# Antibody substitutions against a phage tail assembly protein

A tyrosine on a β-strand of the target, a phage tail assembly protein from Nostocales, lay where the heavy chain (HC) and light chain (LC) of the starting antibody Fv met. All structures and outcomes below were computed with a structural model and remain unverified by experiment.

Target: MSYREFSFILPKGLIDSNDEIHRYGKMRSTTGKDEIIIQQDVQVQKFAEYGVLVTLSRVITELGHLSQITPKLLEQLFLVDLVYLQELYDQINQPITGGWLSEGEC

Starting design: VH: EVQLVESGAEVKKPGSSVKVSCKASGYTFSDAAIHWVRQAPGQGLEWMGGILPLFDITYYAQKFQGRVTITADESTSTAYMELSSLRSEDTAVYYCARALEDPILGMDVWGQGTTVTVSS VL: QSALTQPASVSGSLGQSVTISCTGTSSDDGGLGFVSWYQQHPGKAPNLMIYESNRASGVSNRFSGSKSGNTASLTISGLQAEDEADYYCSSYADNTGLVFGGGTKLTVL

The two are predicted to dock like this:
Amino acid sequence: MSYREFSFILPKGLIDSNDEIHRYGKMRSTTGKDEIIIQQDVQVQKFAEYGVLVTLSRVITELGHLSQITPKLLEQLFLVDLVYLQELYDQINQPITGGWLSEGEC
Amino acid sequence: EVQLVESGAEVKKPGSSVKVSCKASGYTFSDAAIHWVRQAPGQGLEWMGGILPLFDITYYAQKFQGRVTITADESTSTAYMELSSLRSEDTAVYYCARALEDPILGMDVWGQGTTVTVSS
Amino acid sequence: QSALTQPASVSGSLGQSVTISCTGTSSDDGGLGFVSWYQQHPGKAPNLMIYESNRASGVSNRFSGSKSGNTASLTISGLQAEDEADYYCSSYADNTGLVFGGGTKLTVL
């Protein structure tokens, strides 16, 4: 079974060294493996705030024509694009709160 | 049952603005992008821009940057396109269209079109 | 910025097949991206027929789309009178957004 991917278009886009704009992309849901890898990241252990970039670098499966999506590359995002990706991430990974357990309690 | 219903025809003078509405029904308005496409008489289709209503994020074709404003009102399930500084070349039919789940793959539902005539 | 080139017109006889081409000229988008096809009868809004290689809901299996390199093709088999219409391709590029081809008038003889 493949993960569902969610398509997005960045408000401003990531501009590479050739002045090309990368805006269209795809994001998947996070997994338990992603969480383990993020928590073990040396930069995240030093600066918890870096966890956002490590997370996004793992779940963004496509961004324009970029061959590799790394936390260092994502440092170049405009703030409005970073905020947008965080909001999309939260929407995609909303917990299933009380789903199975709520049915049993009603 | 999915429908996009546009506002009525408009006759405008050069230099004025026009605002076309596009009321959506039959689906959750925030689930899909809305695009605006125009067609001058006897001419082809021309993309103007679009909006992702969930995050109120807009995209504009470079040709229209600075003259077009696209907005959405989730409470009324209505998208709007406003084109300013009208010229005779802006005489066209203006369509709103709903994108597929992926906003770049295609537009599966179209409004009936709004005729805007710009005459001096 | 990319442009999409379509022939201005094509024709075919009832029951025959025709193919409409859509060629990108872009070196700045790395080739032709996702392609969609629309049919438009006079006085009507466009109808989505094909997105990439998929038929839109309710579209006859007489319509098919393909893409090879920088060229996409719409093939209509078993031509019928109601297939006489204008046909547009579209594609997406990050630096230009959505782009339509110039359109192709199909005449059924």
């Amino acid at each position: 079974m493949s993960y569902r991917e969610f398509s997005f278009i960045l408000p401003k886009g990531l501009i590479d060294s050739n002045d090309e704009i990368h805006r269209y992309g795809k994001m998947r849901s996070t997994t338990g493996k992603d969480e383990i890898i993020i928590q073990q990241d040396v930069q995240v252990q030093k600066f918890a705030e870096y966890g956002v970039l490590v997370t996004l670098s793992r779940v963004i499966t496509e961004l324009g024509h970029l061959s590799q999506i790394t936390p260092k590359l994502l440092e170049q995002l405009f703030l409005v694009d970073l905020v947008y990706l965080q909001e999309l991430y939260d929407q995609i990974n909303q917990p299933i709160t009380g789903g199975w357990l709520s049915e049993g309690e009603c | 049952e999915v429908q996009l219903v546009e506002s009525g025809a408009e006759v405008k003078k050069p230099g004025s603005s026009v605002k076309v509405s596009c009321k959506a029904s039959g689906y959750t308005f925030s689930d899909a992008a809305i695009h605006w496409v125009r067609q001058a008489p006897g001419q082809g289709l021309e993309w103007m821009g679009g909006i992702l209503p969930l995050f109120d994020i807009t995209y504009y074709a470079q040709k229209f940057q600075g003259r077009v404003t696209i907005t959405a009102d989730e409470s009324t399930s209505t998208a709007y396109m406003e084109l300013s500084s009208l010229r005779s070349e802006d005489t066209a039919v203006y369509y709103c269209a709903r994108a597929l789940e992926d906003p770049i793959l295609g537009m599966d539902v179209w409004g009936q079109g709004t005729t805007v005539t710009v005459s001096s | 910025q990319s442009a999409l080139t379509q022939p201005a017109s094509v024709s075919g006889s009832l029951g025959q097949s025709v193919t409409i081409s859509c060629t990108g000229t872009s070196s700045d988008d790395g080739g032709l991206g996702f392609v969609s096809w629309y049919q438009q009868h006079p006085g009507k809004a466009p109808n989505l027929m094909i997105y990439e290689s998929n038929r839109a809901s309710g579209v006859s299996n007489r319509f098919s789309g393909s893409k090879s390199g920088n060229t996409a093709s719409l093939t209509i088999s078993g031509l019928q009178a109601e297939d006489e219409a204008d046909y547009y391709c579209s594609s997406y590029a990050d630096n230009t957004g959505l782009v339509f081809g110039g359109g192709t008038k199909l005449t059924v003889l």

Residues were numbered sequentially along each chain, and those without an HC or LC label belonged to the target. Around that tyrosine, Y24, the CDR3 loops covered R4, S7, I9, H22 and R23, while HC CDR2 reached from I9 and P11 to a helical face bearing Y84, E87, L88 and Q91. Each round was compared with the baseline, the best design up to that point.

1. HC P103N replaced a CDR3 proline that rested against I9. The variant was flagged as probably binding far more tightly than the starting design, and it became the baseline. The asparagine only grazed S7, but the antibody shifted: HC L52 met Y84, HC L54 met Q91, and HC D102 moved onto R4, giving up its side-chain hydrogen bonds to S7 and Y24. Removing the rigid proline probably let the loop settle differently, which would explain a large gain from a residue with so little contact.

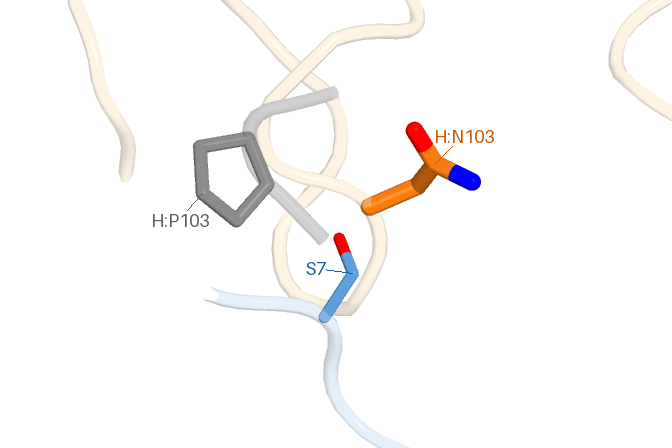
HC P103N beside target S7, with the old binder laid onto the new pose (old side chain gray, new one orange, target residues blue). Only one of the repeated predictions is pictured each time, with dashes for its possible hydrogen bonds; the discussion ignores those that don't recur across predictions.

2. LC Y92F removed the hydroxyl from a CDR3 ring lying against I9 and Y24. In predicted binding, this substitution outperformed the baseline and was carried forward. Phenylalanine kept both contacts and added R23, suggesting that a less polar ring fitted this spot better.

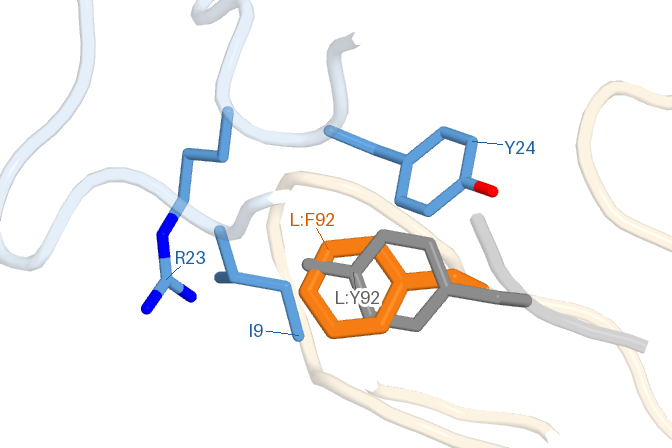
LC Y92F with target I9, R23 and Y24.

3. LC G33L added a side chain at a CDR1 position that had no consistent target contact. The model indicated essentially unaltered binding, so glycine stayed. Leucine reached Y24, G64 and H65, and the contacts did not explain why this brought no benefit.

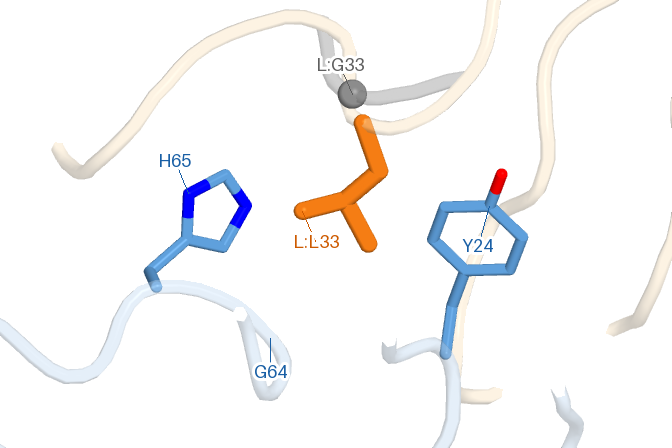
LC G33L with target Y24, G64 and H65.

4. HC Y59V came together with LC G31S. The CDR2 tyrosine had leaned on I9 and hydrogen-bonded to its backbone, while the CDR1 glycine had only brushed H65. The predicted verdict was greatly reduced binding, and both were dropped. No reliable pose emerged. Valine's short side chain could not have supplied that hydrogen bond, a plausible cause, although the serine may also have contributed.

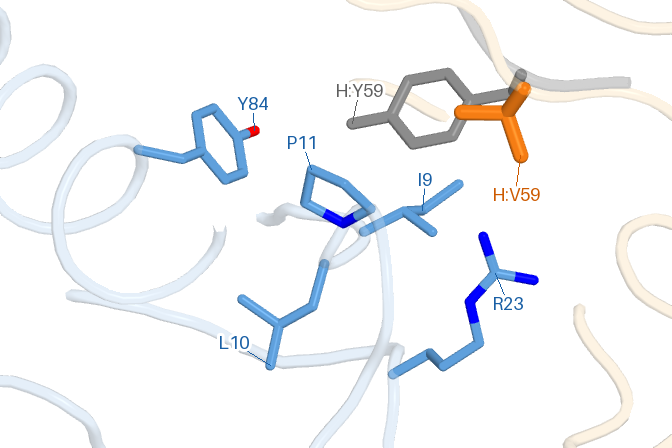
HC Y59V with target I9, L10, P11, R23 and Y84.

5. LC G30K put a positive charge in place of another CDR1 glycine that skimmed H65. The takeaway was that predicted binding held roughly steady, and the baseline stood. Lysine formed a salt bridge with E20 and lay against H65, to which its backbone also hydrogen-bonded. The cost of desolvating and ordering a flexible, charged side chain may have cancelled these gains.

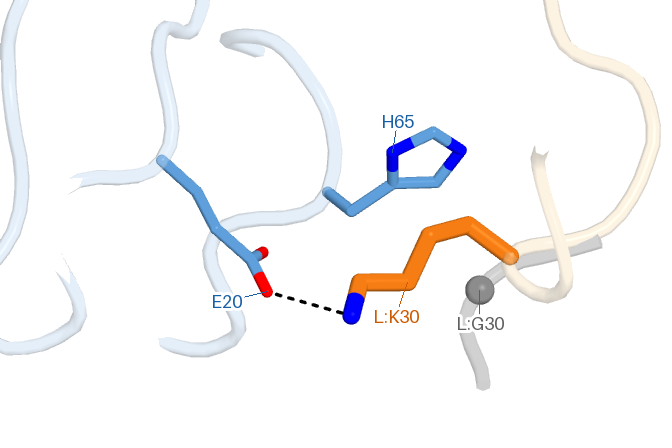
LC G30K with target E20 and H65.

6. HC I57Y enlarged a CDR2 residue nestled against P11 and Y84. Set against the baseline, its modelled binding was judged far worse, so isoleucine remained. Tyrosine kept Y84 and hydrogen-bonded to E87 but lost P11. A compact hydrophobic fit apparently mattered more here than an added polar bond.

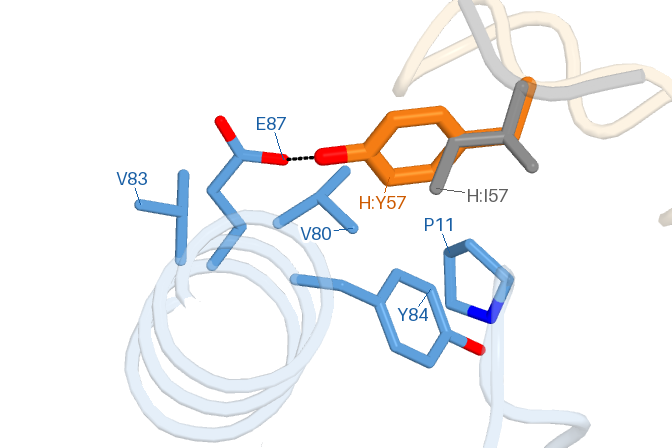
HC I57Y with target P11, V80, V83, Y84 and E87.

7. HC F55P and LC F34W replaced two phenylalanines, the first in CDR2 against Y84, E87 and L88, the second in CDR1 against Y24. The pair was flagged as probably binding far more loosely than the baseline and was discarded. The complex could not be modelled with confidence. Proline may have stripped away the helix packing, or tryptophan may have crowded Y24, but their effects could not be separated.

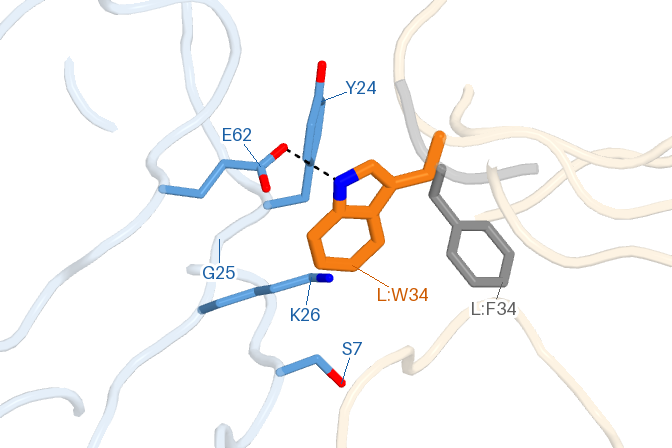
LC F34W with target S7, Y24, G25, K26 and E62.

8. HC E101N neutralized a CDR3 glutamate that by now only lightly touched R4 and F6. Its predicted binding roughly matched the baseline, which was retained. Asparagine made similarly faint contact with target F6, W100 and E105. The charge was probably dispensable because HC D102 had taken over the salt bridge to R4.

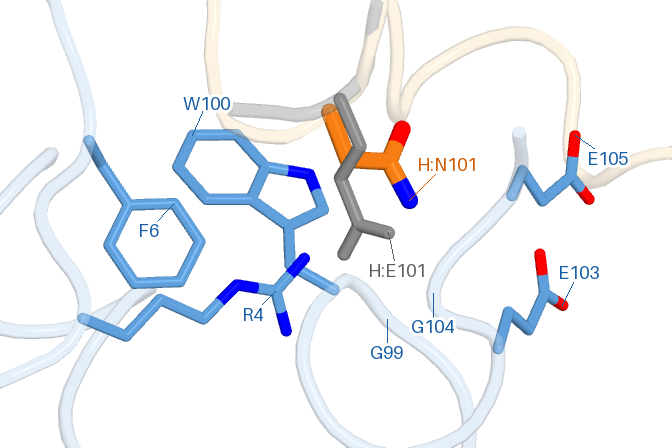
HC E101N with target R4, F6, W100 and E105.

9. HC L52H and HC D102S changed CDR2 and CDR3 together. The leucine had touched Y84, while the aspartate had lain against R4 and F6, with a salt bridge to R4 and a backbone-to-backbone hydrogen bond to S7. The model pointed to impaired binding, and neither was kept. Histidine found no stable partner, and serine preserved the F6 and S7 contacts but lost R4. Either the missing hydrophobic contact or the missing charge pair could have been responsible.

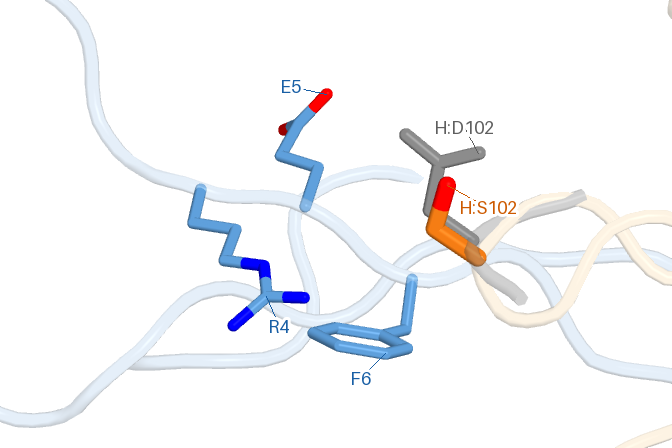
HC D102S with target R4, E5 and F6.

10. HC Y59F took the hydroxyl off the tyrosine that rested on I9 and bonded to its backbone. The computed verdict was reduced binding, so tyrosine stayed. The ring still met I9, but the hydrogen bond was gone. Unlike the hydroxyl removed in round 2, this one had a backbone partner, which probably accounted for its value.

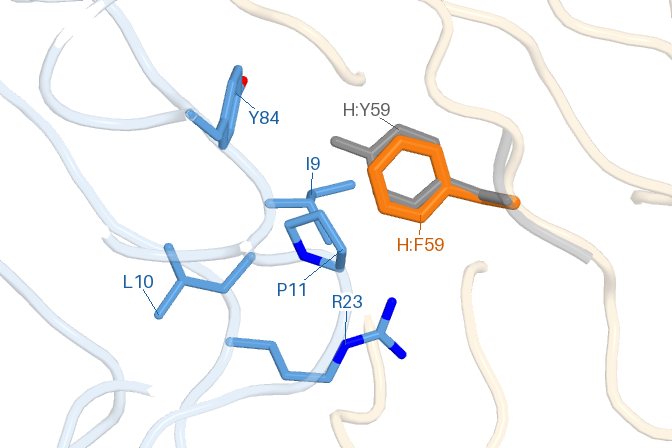
HC Y59F with target I9, L10, P11, R23 and Y84.

11. LC E52V replaced a CDR2 glutamate that hydrogen-bonded to Y24 and formed a salt bridge with K26. Here the takeaway was that predicted binding deteriorated sharply, and the substitution was rejected. The variant had no dependable pose. Valine could offer neither polar interaction, so the carboxylate was probably an important anchor on this strand.

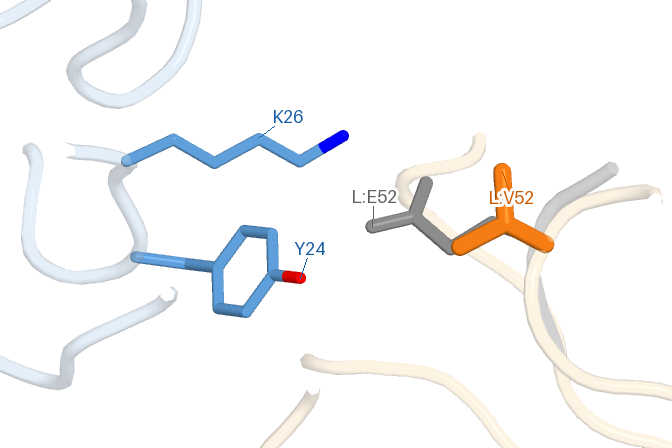
LC E52V with target Y24 and K26, the variant laid onto the earlier design's pose.

12. LC D94M exchanged a CDR3 aspartate that lay along I21, H22 and R23 and hydrogen-bonded to the backbone of R23 and Y24. Compared with the baseline, its computed binding was judged worse, and it was set aside. Methionine touched E20, I21, H22 and H65, but packing by this flexible chain apparently did not repay the lost hydrogen bonds.

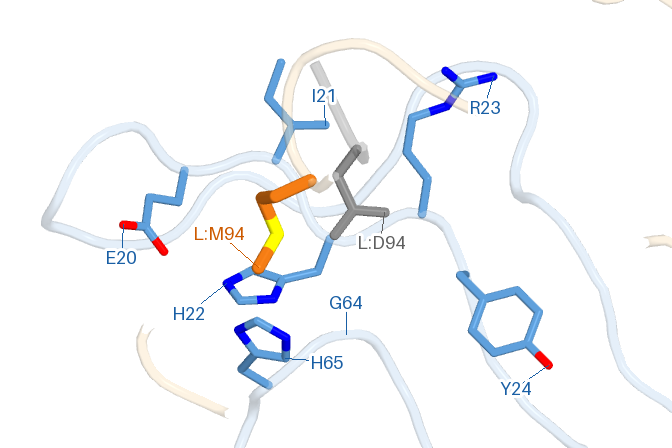
LC D94M with target E20 through Y24, G64 and H65.

13. HC F55W enlarged the ring facing Y84, E87 and L88. It was flagged as probably indistinguishable from the baseline, so phenylalanine remained. Tryptophan held those contacts and gained Q91, while HC L54 lost its own contact with Q91. The helix seemed to accept either aromatic residue, with one contact simply traded for another.

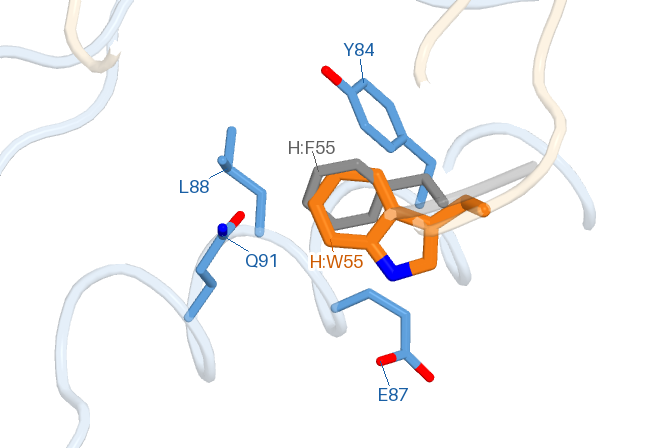
HC F55W with target Y84, E87, L88 and Q91.

14. LC F34G removed the ring lying on Y24, and LC D94W replaced the aspartate bonded to the backbone of R23 and Y24. In predicted binding, this set outperformed the baseline, and both were carried forward. The glycine backbone hydrogen-bonded to Y24, tryptophan spread over E20, I21, H22, G64 and H65, and HC L105 lost contact with I9. A broad, rigid ring may have repaid the aspartate's lost bonds where methionine had not, or glycine may have made room around Y24. Neither was tested alone, so the credit went to the pair.

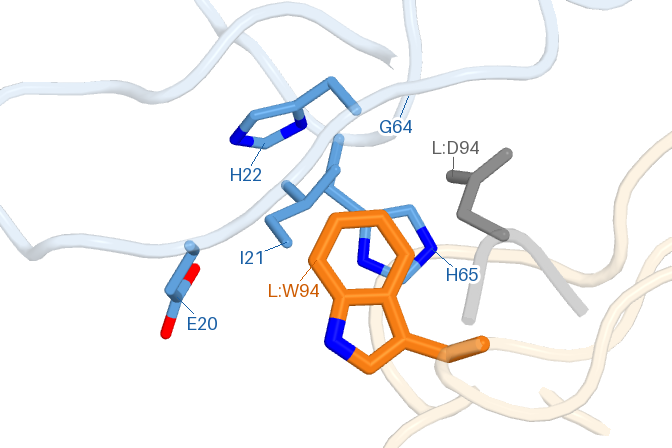
LC D94W with target E20, I21, H22, G64 and H65, the old binder laid onto the new pose.

15. HC D102E lengthened the acidic residue that paired with R4, touched F6 and shared a backbone hydrogen bond with S7. The model reported practically unaltered binding, and aspartate was retained. Glutamate kept the salt bridge, the F6 contact and the backbone bond, suggesting that exact length mattered little while the charge remained.

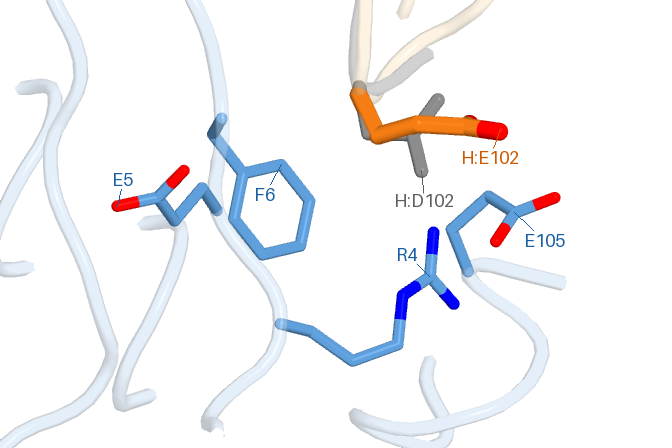
HC D102E with target R4, E5, F6 and E105.

The best design overall carried HC P103N with LC F34G, LC Y92F and LC D94W. It was predicted to bind far better than the start, with a confidently modelled interface.

Final design: VH: EVQLVESGAEVKKPGSSVKVSCKASGYTFSDAAIHWVRQAPGQGLEWMGGILPLFDITYYAQKFQGRVTITADESTSTAYMELSSLRSEDTAVYYCARALEDNILGMDVWGQGTTVTVSS VL: QSALTQPASVSGSLGQSVTISCTGTSSDDGGLGGVSWYQQHPGKAPNLMIYESNRASGVSNRFSGSKSGNTASLTISGLQAEDEADYYCSSFAWNTGLVFGGGTKLTVL

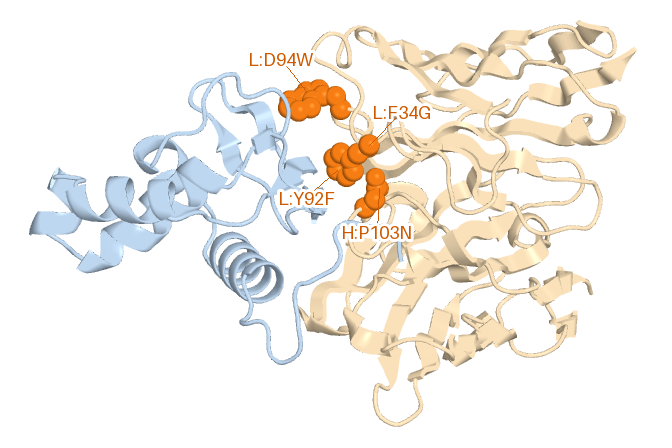
The final complex, with the target pale blue, the binder pale orange and the side chains that differed from the start as orange spheres.

Taken together, the predictions favored hydrophobic cover for the Y84 helix: phenylalanine or tryptophan at HC 55, a compact isoleucine at HC 57 that also reached P11, and possibly leucine at HC 52. Along the strands they favored well-placed polar groups, namely the HC Y59 hydroxyl for the I9 backbone, LC E52 for Y24 and K26, and probably either acid at HC 102 for nearby R4. They also preferred asparagine to proline at HC 103, phenylalanine to tyrosine at LC 92, and tryptophan at LC 94 when paired with glycine at LC 34. The changes to avoid were a bulky tyrosine at HC 57, methionine at LC 94 and removal of the polar anchors at HC 59 and LC 52, while extra contacts from LC 30 or LC 33 brought no predicted gain.